Interviewer: The target is isomaltosyltransferase (ctsY) from Sporosarcina globispora, possibly a single domain of it: VEYEAEFGVQSGVSTNTNHAGYTGTGFVDGFETLGDNVAFDVSVKAAGTYTMKVRYSSGAGNGSRAIYVNNTKVTDLALPQTTSWDTWGTATFSVSLSTGLNTVKVSYDGTSSLGINFDNIAIV

The starting antibody Fv is: VH: EVQLVESGGGLVQPGRSLRLSCAASGFTFDDYAIHWVRLAPGKGLEWVSGISWDSGSIGYADSVKGRFTISRDNAKNSLYLQMNSLRAEDTALYYCAKDRWWRKESSAFDVWGQGTTVTVSS VL: QSVVTQPPSASGSLGQSVTISCTGTSSDVGGTKYVSWYQQHPGKAPKLMINFVSKRPSGVPDRFSGSKSGNTASLTVSGLQAEDEADYYCSSFAGSNLVFGGGTKLTVL

The predicted pose of the binder on its target:
Amino acid sequence: VEYEAEFGVQSGVSTNTNHAGYTGTGFVDGFETLGDNVAFDVSVKAAGTYTMKVRYSSGAGNGSRAIYVNNTKVTDLALPQTTSWDTWGTATFSVSLSTGLNTVKVSYDGTSSLGINFDNIAIV
Amino acid sequence: EVQLVESGGGLVQPGRSLRLSCAASGFTFDDYAIHWVRLAPGKGLEWVSGISWDSGSIGYADSVKGRFTISRDNAKNSLYLQMNSLRAEDTALYYCAKDRWWRKESSAFDVWGQGTTVTVSS
Amino acid sequence: QSVVTQPPSASGSLGQSVTISCTGTSSDVGGTKYVSWYQQHPGKAPKLMINFVSKRPSGVPDRFSGSKSGNTASLTVSGLQAEDEADYYCSSFAGSNLVFGGGTKLTVL
């Protein structure tokens, strides 16, 4: 299941359409202030370890974003440079999810770098 | 503490060369594009040149193209501007500035140095 | 000099609002390009006040706001204070080159 960034709960960020190749109706950019994020309600039938992926563009260099699950930081996800701002990459991470509803955030925090375009997040 | 510190400015005659340096500290230098911006009396801010994190992409303002060369040494956390064939209109305070973006429709120069002065006169 | 035009000066009294314009074309300010604003006090480095047309970086007071309509971006300073007296520059892209407006000297009366 894919969770489009433009339909997540956006905090300090915005939806744009000015770079080609996004899924859905747009992508999110504007991760400029510490704490800017997109949050998703991710529901699973069973507690366990899940592989998730982020679809992104990082035209300026090798970026990063923090991943939070239920308000606990899980990782600093590396987002290797993409060839351009219209080229999209995929980065994966492992996460423990509880049965039922989990809040997953892609966040710009004190260990995050660069601007990025964020398209979607999905369970692999 | 995030810092950029410029050096290498001075008084030079027209036609001569000068090399500016910018030393970075307090952040991962090789994550970011870095730019030179200058402030000339009566002219305001002017973008001069920019270089991507890995030196793979470089830009120059038309006014300096062919005369100035930007470079970086990520091992030394340093940015450079080689200025050849200097002209009186190159007289300015030269800043280096850190950019969170590169060749997107936006820029965000969130950290600047204090500048180094270049004066070109006979 | 710049293809992006700012008024050379602006003024307002303490507590009032002042708007500084930044006018270009559909190929720079008006298109999909984002405008940034910088404040510069004499003898100091520029400070980023607004990015993405209207987004304030951390530490910038909320009395600074930005907007864009057509080919004109605007910086509005409300509740004007003495320390707001400075030069203000907008920036945008023209093609692949970054350009600054000519700058506006804001005087607080």
């Amino acid at each position: 299941v894919e969770y489009e960034a433009e339909f997540g709960v956006q905090s300090g960020v915005s939806t744009n359409t000015n770079h080609a190749g996004y899924t859905g109706t747009g992508f999110v950019d504007g991760f400029e202030t510490l704490g800017d994020n997109v949050a998703f309600d991710v529901s699973v039938k069973a507690a366990g370890t899940y592989t998730m992926k982020v679809r992104y563009s990082s035209g300026a260099g090798n970026g990063s974003r923090a991943i939070y699950v239920n308000n606990t930081k899980v990782t600093d996800l590396a987002l290797p440079q993409t060839t351009s701002w219209d080229t999209w990459g995929t980065a994966t991470f492992s996460v423990s999810l509880s049965t039922g509803l989990n809040t997953v955030k892609v966040s710009y925090d004190g260990t995050s770098s660069l601007g990025i375009n964020f398209d979607n997040i999905a369970i692999v | 503490e995030v810092q950029l510190v410029e050096s290498g400015g001075g008084l030079v005659q027209p036609g001569r060369s000068l090399r500016l340096s910018c030393a970075a500290s307090g952040f991962t230098f090789d994550d970011y594009a870095i730019h030179w911006v200058r402030l000339a009396p009566g002219k305001g801010l002017e973008w001069v040149s920019g270089i991507s994190w890995d030196s793979g992409s470089i830009g120059y303002a038309d006014s300096v193209k062919g005369r100035f060369t930007i470079s970086r040494d990520n091992a030394k956390n340093s940015l450079y501007l080689q200025m050849n064939s200097l002209r009186a209109e190159d007289t300015a305070l030269y800043y280096c500035a850190k950019d969170r973006w590169w060749r997107k429709e936006s820029s965000a120069f969130d950290v600047w140095g204090q500048g180094t002065t270049v004066t070109v006169s006979s | 000099q710049s293809v992006v035009t700012q008024p050379p000066s602006a003024s307002g009294s303490l507590g009032q609002s002042v708007t500084i314009s930044c006018t270009g074309t559909s190929s720079d300010v008006g298109g999909t390009k984002y405008v940034s604003w910088y404040q510069q006090h004499p003898g100091k480095a520029p400070k980023l006040m607004i990015n993405f047309v209207s987004k304030r970086p951390s530490g910038v007071p909320d009395r600074f706001s930005g907007s864009k309509s057509g080919n004109t971006a605007s910086l509005t300073v409300s509740g004007l204070q003495a320390e707001d007296e400075a030069d203000y520059y907008c920036s945008s892209f023209a093609g692949s080159n970054l350009v600054f407006g000519g700058g506006t000297k804001l005087t607080v009366l």

Where do they meet?

Designer: Mainly at target residues Gly12 to His19 and Asp29 to Asp36, plus loops carrying Ala60, Trp85 and Leu114. Antibody residues are marked heavy or light and numbered sequentially along each chain. All structures and binding changes here are computed, not measured.

Interviewer: Taking that Fv as the parent, what is the impact of heavy p.Arg100Met with light p.Phe52Trp?

Designer: Heavy Arg100 forms a salt bridge with target Glu32 and hydrogen-bonds nearby, while light Phe52 rests against target Asp29, Gly30 and Glu32. Predicted binding strength falls sharply, with no reliable placement of the antibody. Losing the charge pair may matter, but either mutation could be responsible.

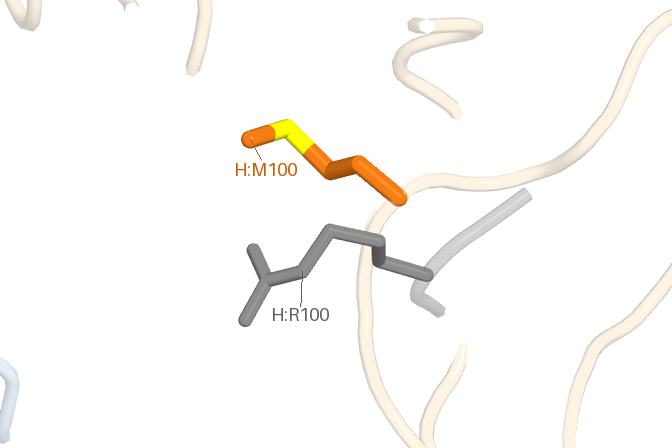
Heavy p.Arg100Met, with the old side chain gray and the new one orange; target residues, wherever drawn in close-ups, are blue. Each close-up shows one of several predicted models, with close polar atoms joined by dashes; only those that persist from model to model count as bonds in the text.

Interviewer: Does a mutant with heavy p.Trp101Leu and light p.Phe52Trp hold on as well as the parent?

Designer: Heavy Trp101 hydrogen-bonds to target Glu32, which light Phe52 also touches, and contacts target Trp85 and Gly115. The mutant is predicted to hold on far less well, in no clear orientation. Leucine cannot supply that hydrogen bond, though the light mutation may also hurt.

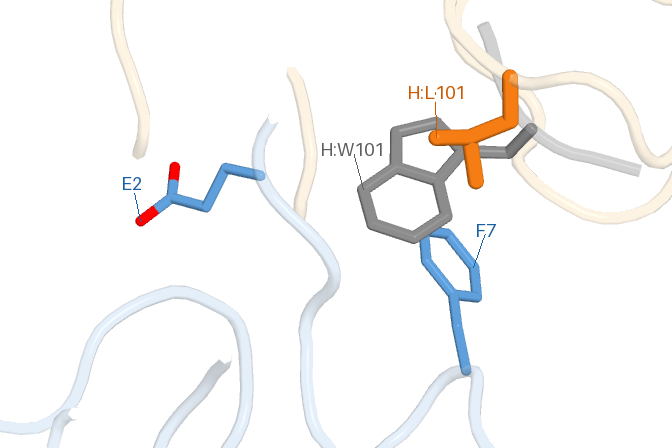
Heavy p.Trp101Leu, with target Glu2 and Phe7.

Interviewer: Heavy Glu105 hydrogen-bonds to target Asn18 and His19. Any benefit from heavy p.Glu105Leu?

Designer: None. It is a large predicted liability, leaving the interface uncertain. A hydrocarbon side chain probably suits these polar neighbours poorly.

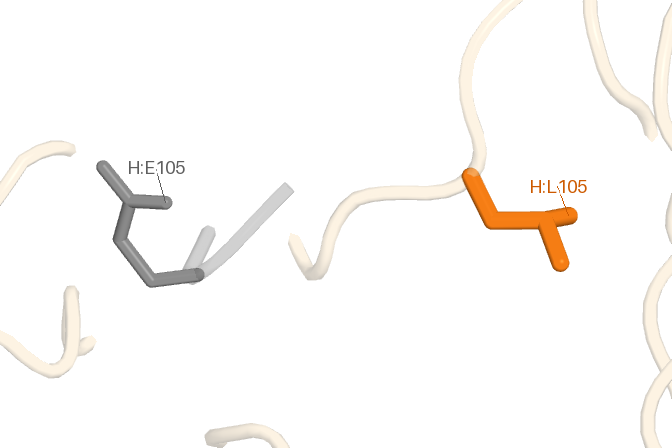
Heavy p.Glu105Leu, with the parent overlaid on the mutant.

Interviewer: Will the target be bound less tightly after light p.Thr32Tyr and light p.Phe52Tyr?

Designer: Light Thr32 touches target Asn18, and light Phe52 covers the target's Asp29 patch. Predicted binding is tighter, so this mutant becomes the parent. Light Tyr32 still meets target Asn18. Light Tyr52 reaches target Val13 and Ser14, hydrogen-bonding to the target's Ser14 and Asp29 backbones and Asp29 side chain. Its added hydroxyl plausibly helps, but both mutations arrive together and the antibody shifts position.

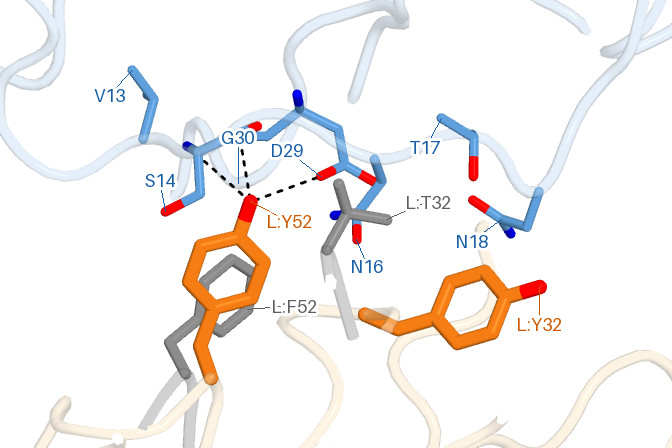
Light p.Phe52Tyr and p.Thr32Tyr, with target residues including Ser14, Asn18 and Asp29.

Interviewer: Heavy Trp101 now lies against target Asp29, Gly30 and Glu32, still hydrogen-bonding to that glutamate. How does heavy p.Trp101Tyr affect binding strength?

Designer: It decreases greatly in the prediction, and no dependable complex emerges. Tyrosine can donate a hydrogen bond, but probably not from where tryptophan's ring NH sits.

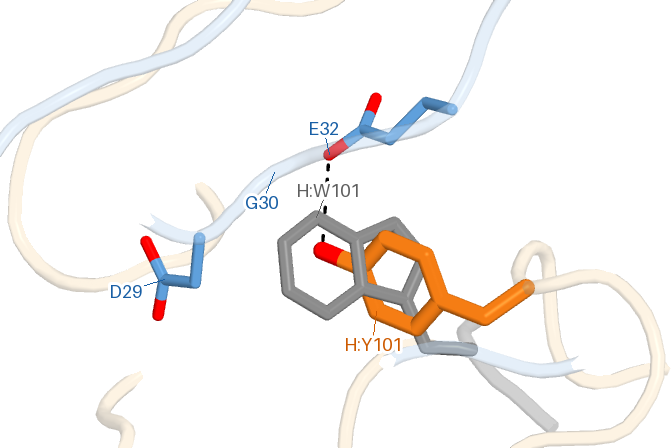
Heavy p.Trp101Tyr, with target Asp29, Gly30 and Glu32.

Interviewer: With heavy p.Glu105His and light p.Lys33Thr, does the antibody keep its grip?

Designer: Heavy Glu105 still bonds to target Asn18 and His19, and light Lys33 contacts target Ser14 and Asn16. The modelled grip is far weaker, and the new contacts are unclear. Replacing this glutamate alone is already costly, making it a suspect, but threonine may contribute.

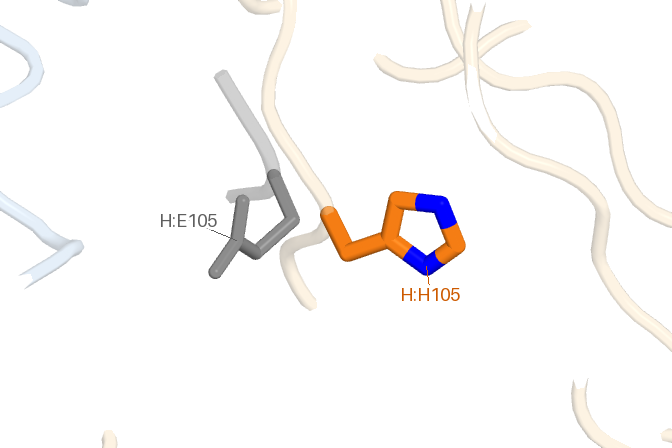
Heavy p.Glu105His, with the parent overlaid on the mutant.

Interviewer: Back at heavy Trp101, the partner of target Glu32, is anything gained from p.Trp101Phe?

Designer: No, the predicted loss is large, with no trustworthy arrangement. Phenylalanine is smaller and lacks a side-chain donor. Alongside tyrosine's result, this suggests that an aromatic ring alone cannot replace tryptophan's shape and bonding geometry.

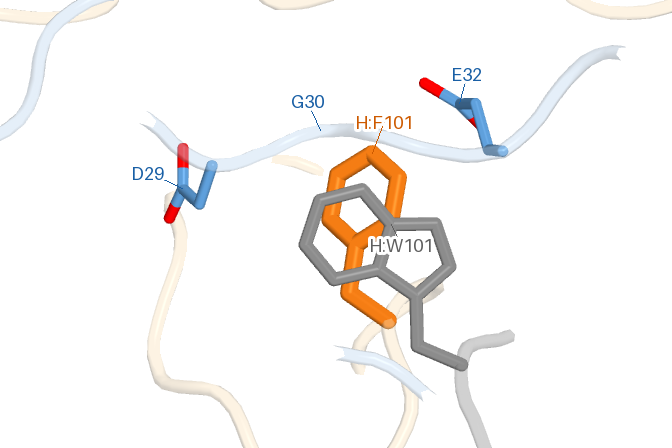
Heavy p.Trp101Phe, with target Asp29, Gly30 and Glu32.

Interviewer: Is binding looser after heavy p.Arg103Ile and heavy p.Ser107His?

Designer: Heavy Arg103 touches target Ala60 and bonds through its backbone to target Trp85, while heavy Ser107 has no consistent partner. Binding is expected to be much looser. Without a reliable structure, contacts cannot explain why or separate the mutations.

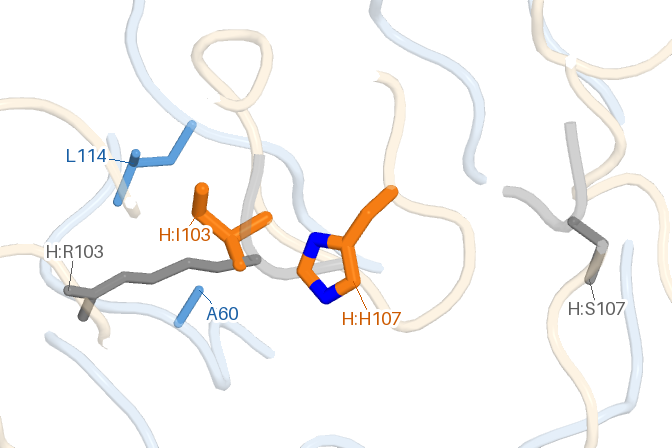
Heavy p.Arg103Ile and p.Ser107His, with target Ala60 and Leu114.

Interviewer: Light Lys55 forms a salt bridge with target Asp36 and bonds to the target backbone at Gly12 and Gly30. What does light p.Lys55Gln do?

Designer: Computed binding strength drops steeply, and the antibody's position becomes uncertain. Glutamine is shorter and neutral, so this acidic spot likely needs lysine's reach and charge.

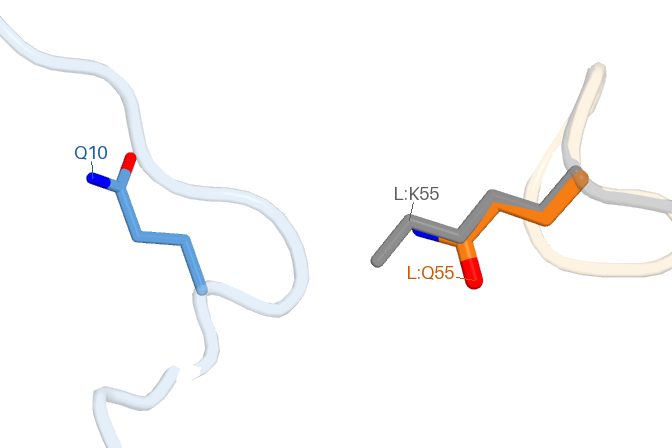
Light p.Lys55Gln, with target Gln10.

Interviewer: Does the mutant with heavy p.Ser107Tyr and light p.Lys33Asn hold on as well?

Designer: Heavy Ser107 lacks a regular contact. Light Lys33 touches target Ser14 and Asn16, bonding to the latter through its own backbone. The mutant is predicted to hold on better and becomes the parent. Light Asn33 adds a hydrogen bond to the target's Thr15 backbone, while heavy Tyr107 only grazes target Asn18. The new bond may explain the gain, though neither mutation is isolated. Heavy Glu105 loses its hydrogen bonds, so those appear dispensable here.

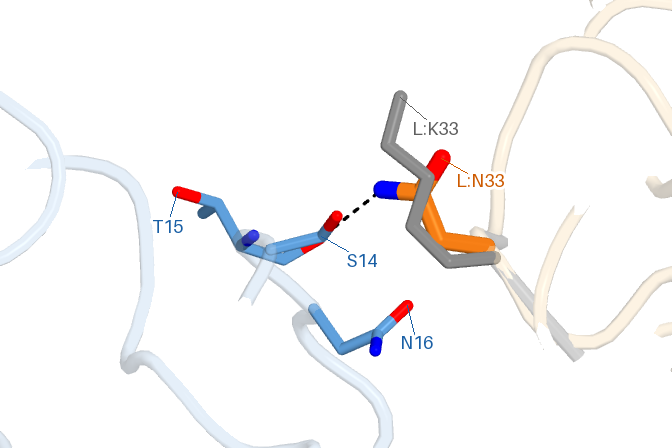
Light p.Lys33Asn, with target Ser14, Thr15 and Asn16.

Interviewer: Heavy Trp53 now leans on target Trp85, and heavy Tyr107 brushes target Asn18. Any benefit from heavy p.Trp53Phe with heavy p.Tyr107Leu?

Designer: The prediction is that they probably hurt. Heavy Phe53 meets target Ala60 instead, heavy Leu107 finds no lasting contact, and heavy Arg103 trades its bond to target Trp85 for one to target Ala60. With contacts both gained and lost, the cause is unclear.

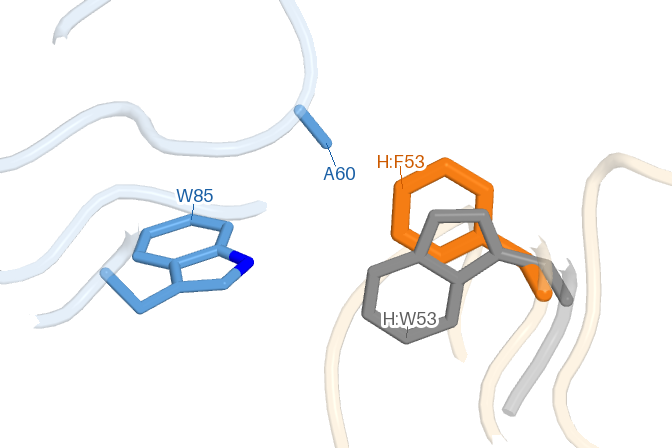
Heavy p.Trp53Phe, with target Ala60 and Trp85.

Interviewer: Light Tyr32 sits against target Asn18. Will light p.Tyr32Phe loosen binding?

Designer: No, modelled binding is about equally tight, and the parent stays. Phenylalanine keeps that contact, suggesting the hydroxyl adds little.

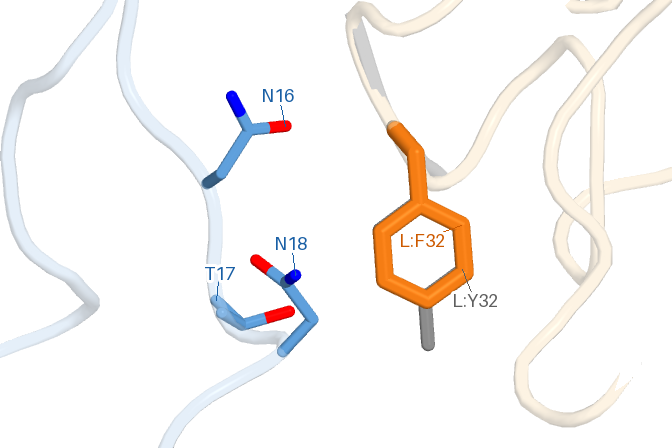
Light p.Tyr32Phe, with target Asn16, Thr17 and Asn18.

Interviewer: What is the impact of light p.Tyr34His with light p.Tyr52Thr?

Designer: Light Tyr34 hydrogen-bonds to target Asn16, Asn18 and Asp29, and light Tyr52 links target Ser14 and Asp29. Predicted binding strength decreases greatly. Light His34 keeps the asparagine contacts, but light Thr52 only skims target Ser14. Neither reaches target Asp29, a likely reason for the loss.

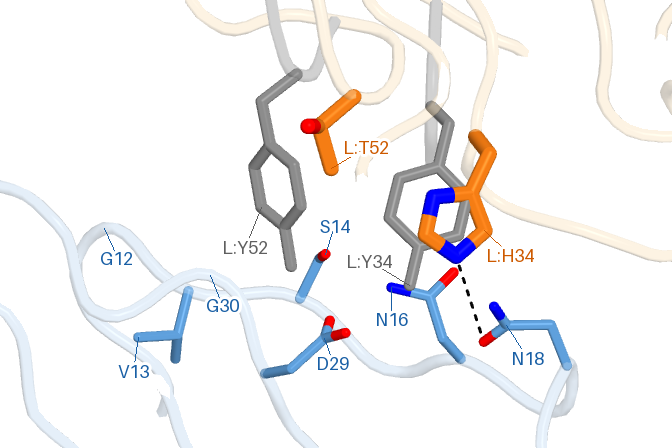
Light p.Tyr34His and p.Tyr52Thr, with target residues including Ser14, Asn16, Asn18 and Asp29.

Interviewer: Heavy Trp102 contacts target Ala60, and light Phe93 contacts target Asn18. Is the hold as good after heavy p.Trp102Tyr and light p.Phe93Tyr?

Designer: Yes, the predicted hold is even better, and both are kept. Heavy Tyr102 touches target Leu114 as well as Ala60, while light Tyr93 stays on target Asn18. A better fit against that nonpolar pair may help, but the credit cannot be divided.

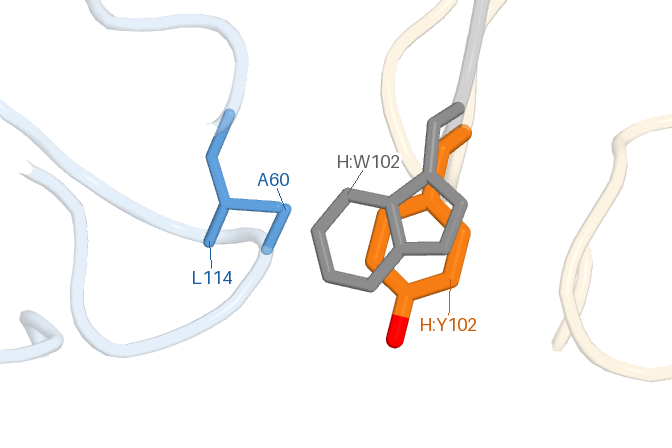
Heavy p.Trp102Tyr, with target Ala60 and Leu114.

Interviewer: Which design ranks highest overall?

Designer: That mutant, with a confidently modelled interface and far better predicted binding than the start. It carries heavy p.Trp102Tyr and p.Ser107Tyr, plus light p.Thr32Tyr, p.Lys33Asn, p.Phe52Tyr and p.Phe93Tyr: VH: EVQLVESGGGLVQPGRSLRLSCAASGFTFDDYAIHWVRLAPGKGLEWVSGISWDSGSIGYADSVKGRFTISRDNAKNSLYLQMNSLRAEDTALYYCAKDRWYRKESYAFDVWGQGTTVTVSS VL: QSVVTQPPSASGSLGQSVTISCTGTSSDVGGYNYVSWYQQHPGKAPKLMINYVSKRPSGVPDRFSGSKSGNTASLTVSGLQAEDEADYYCSSYAGSNLVFGGGTKLTVL

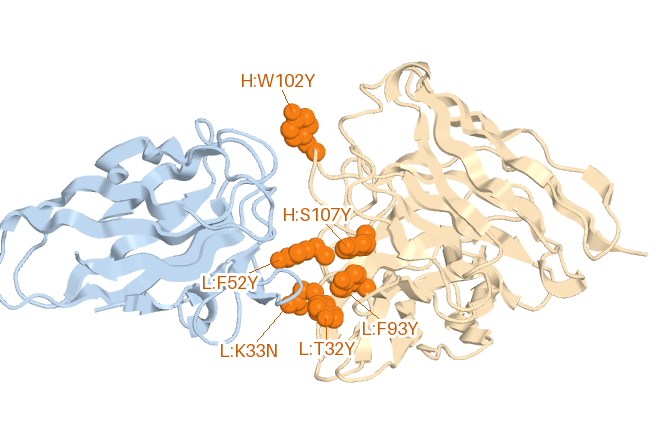
The final complex, with the target pale blue, the antibody pale orange and side chains that differ from the start as orange spheres.

Interviewer: What does this target want from a binder?

Designer: The predictions favor positive charges facing its acids: heavy Arg100 at target Glu32, heavy Lys104 at target Asp29 and light Lys55 at target Asp36, though only the last is probed alone. They favor tryptophan at heavy 101, and tyrosines at light 34 and 52 that both cover and hydrogen-bond to target Asp29.

Paired mutations also support asparagine at light 33 and tyrosine at heavy 102 and light 93, while light 32 accepts either tyrosine or phenylalanine. The predictions argue against neutralizing the salt bridges, shrinking heavy Trp101, putting leucine at heavy 105, or giving up the tyrosines around target Asp29.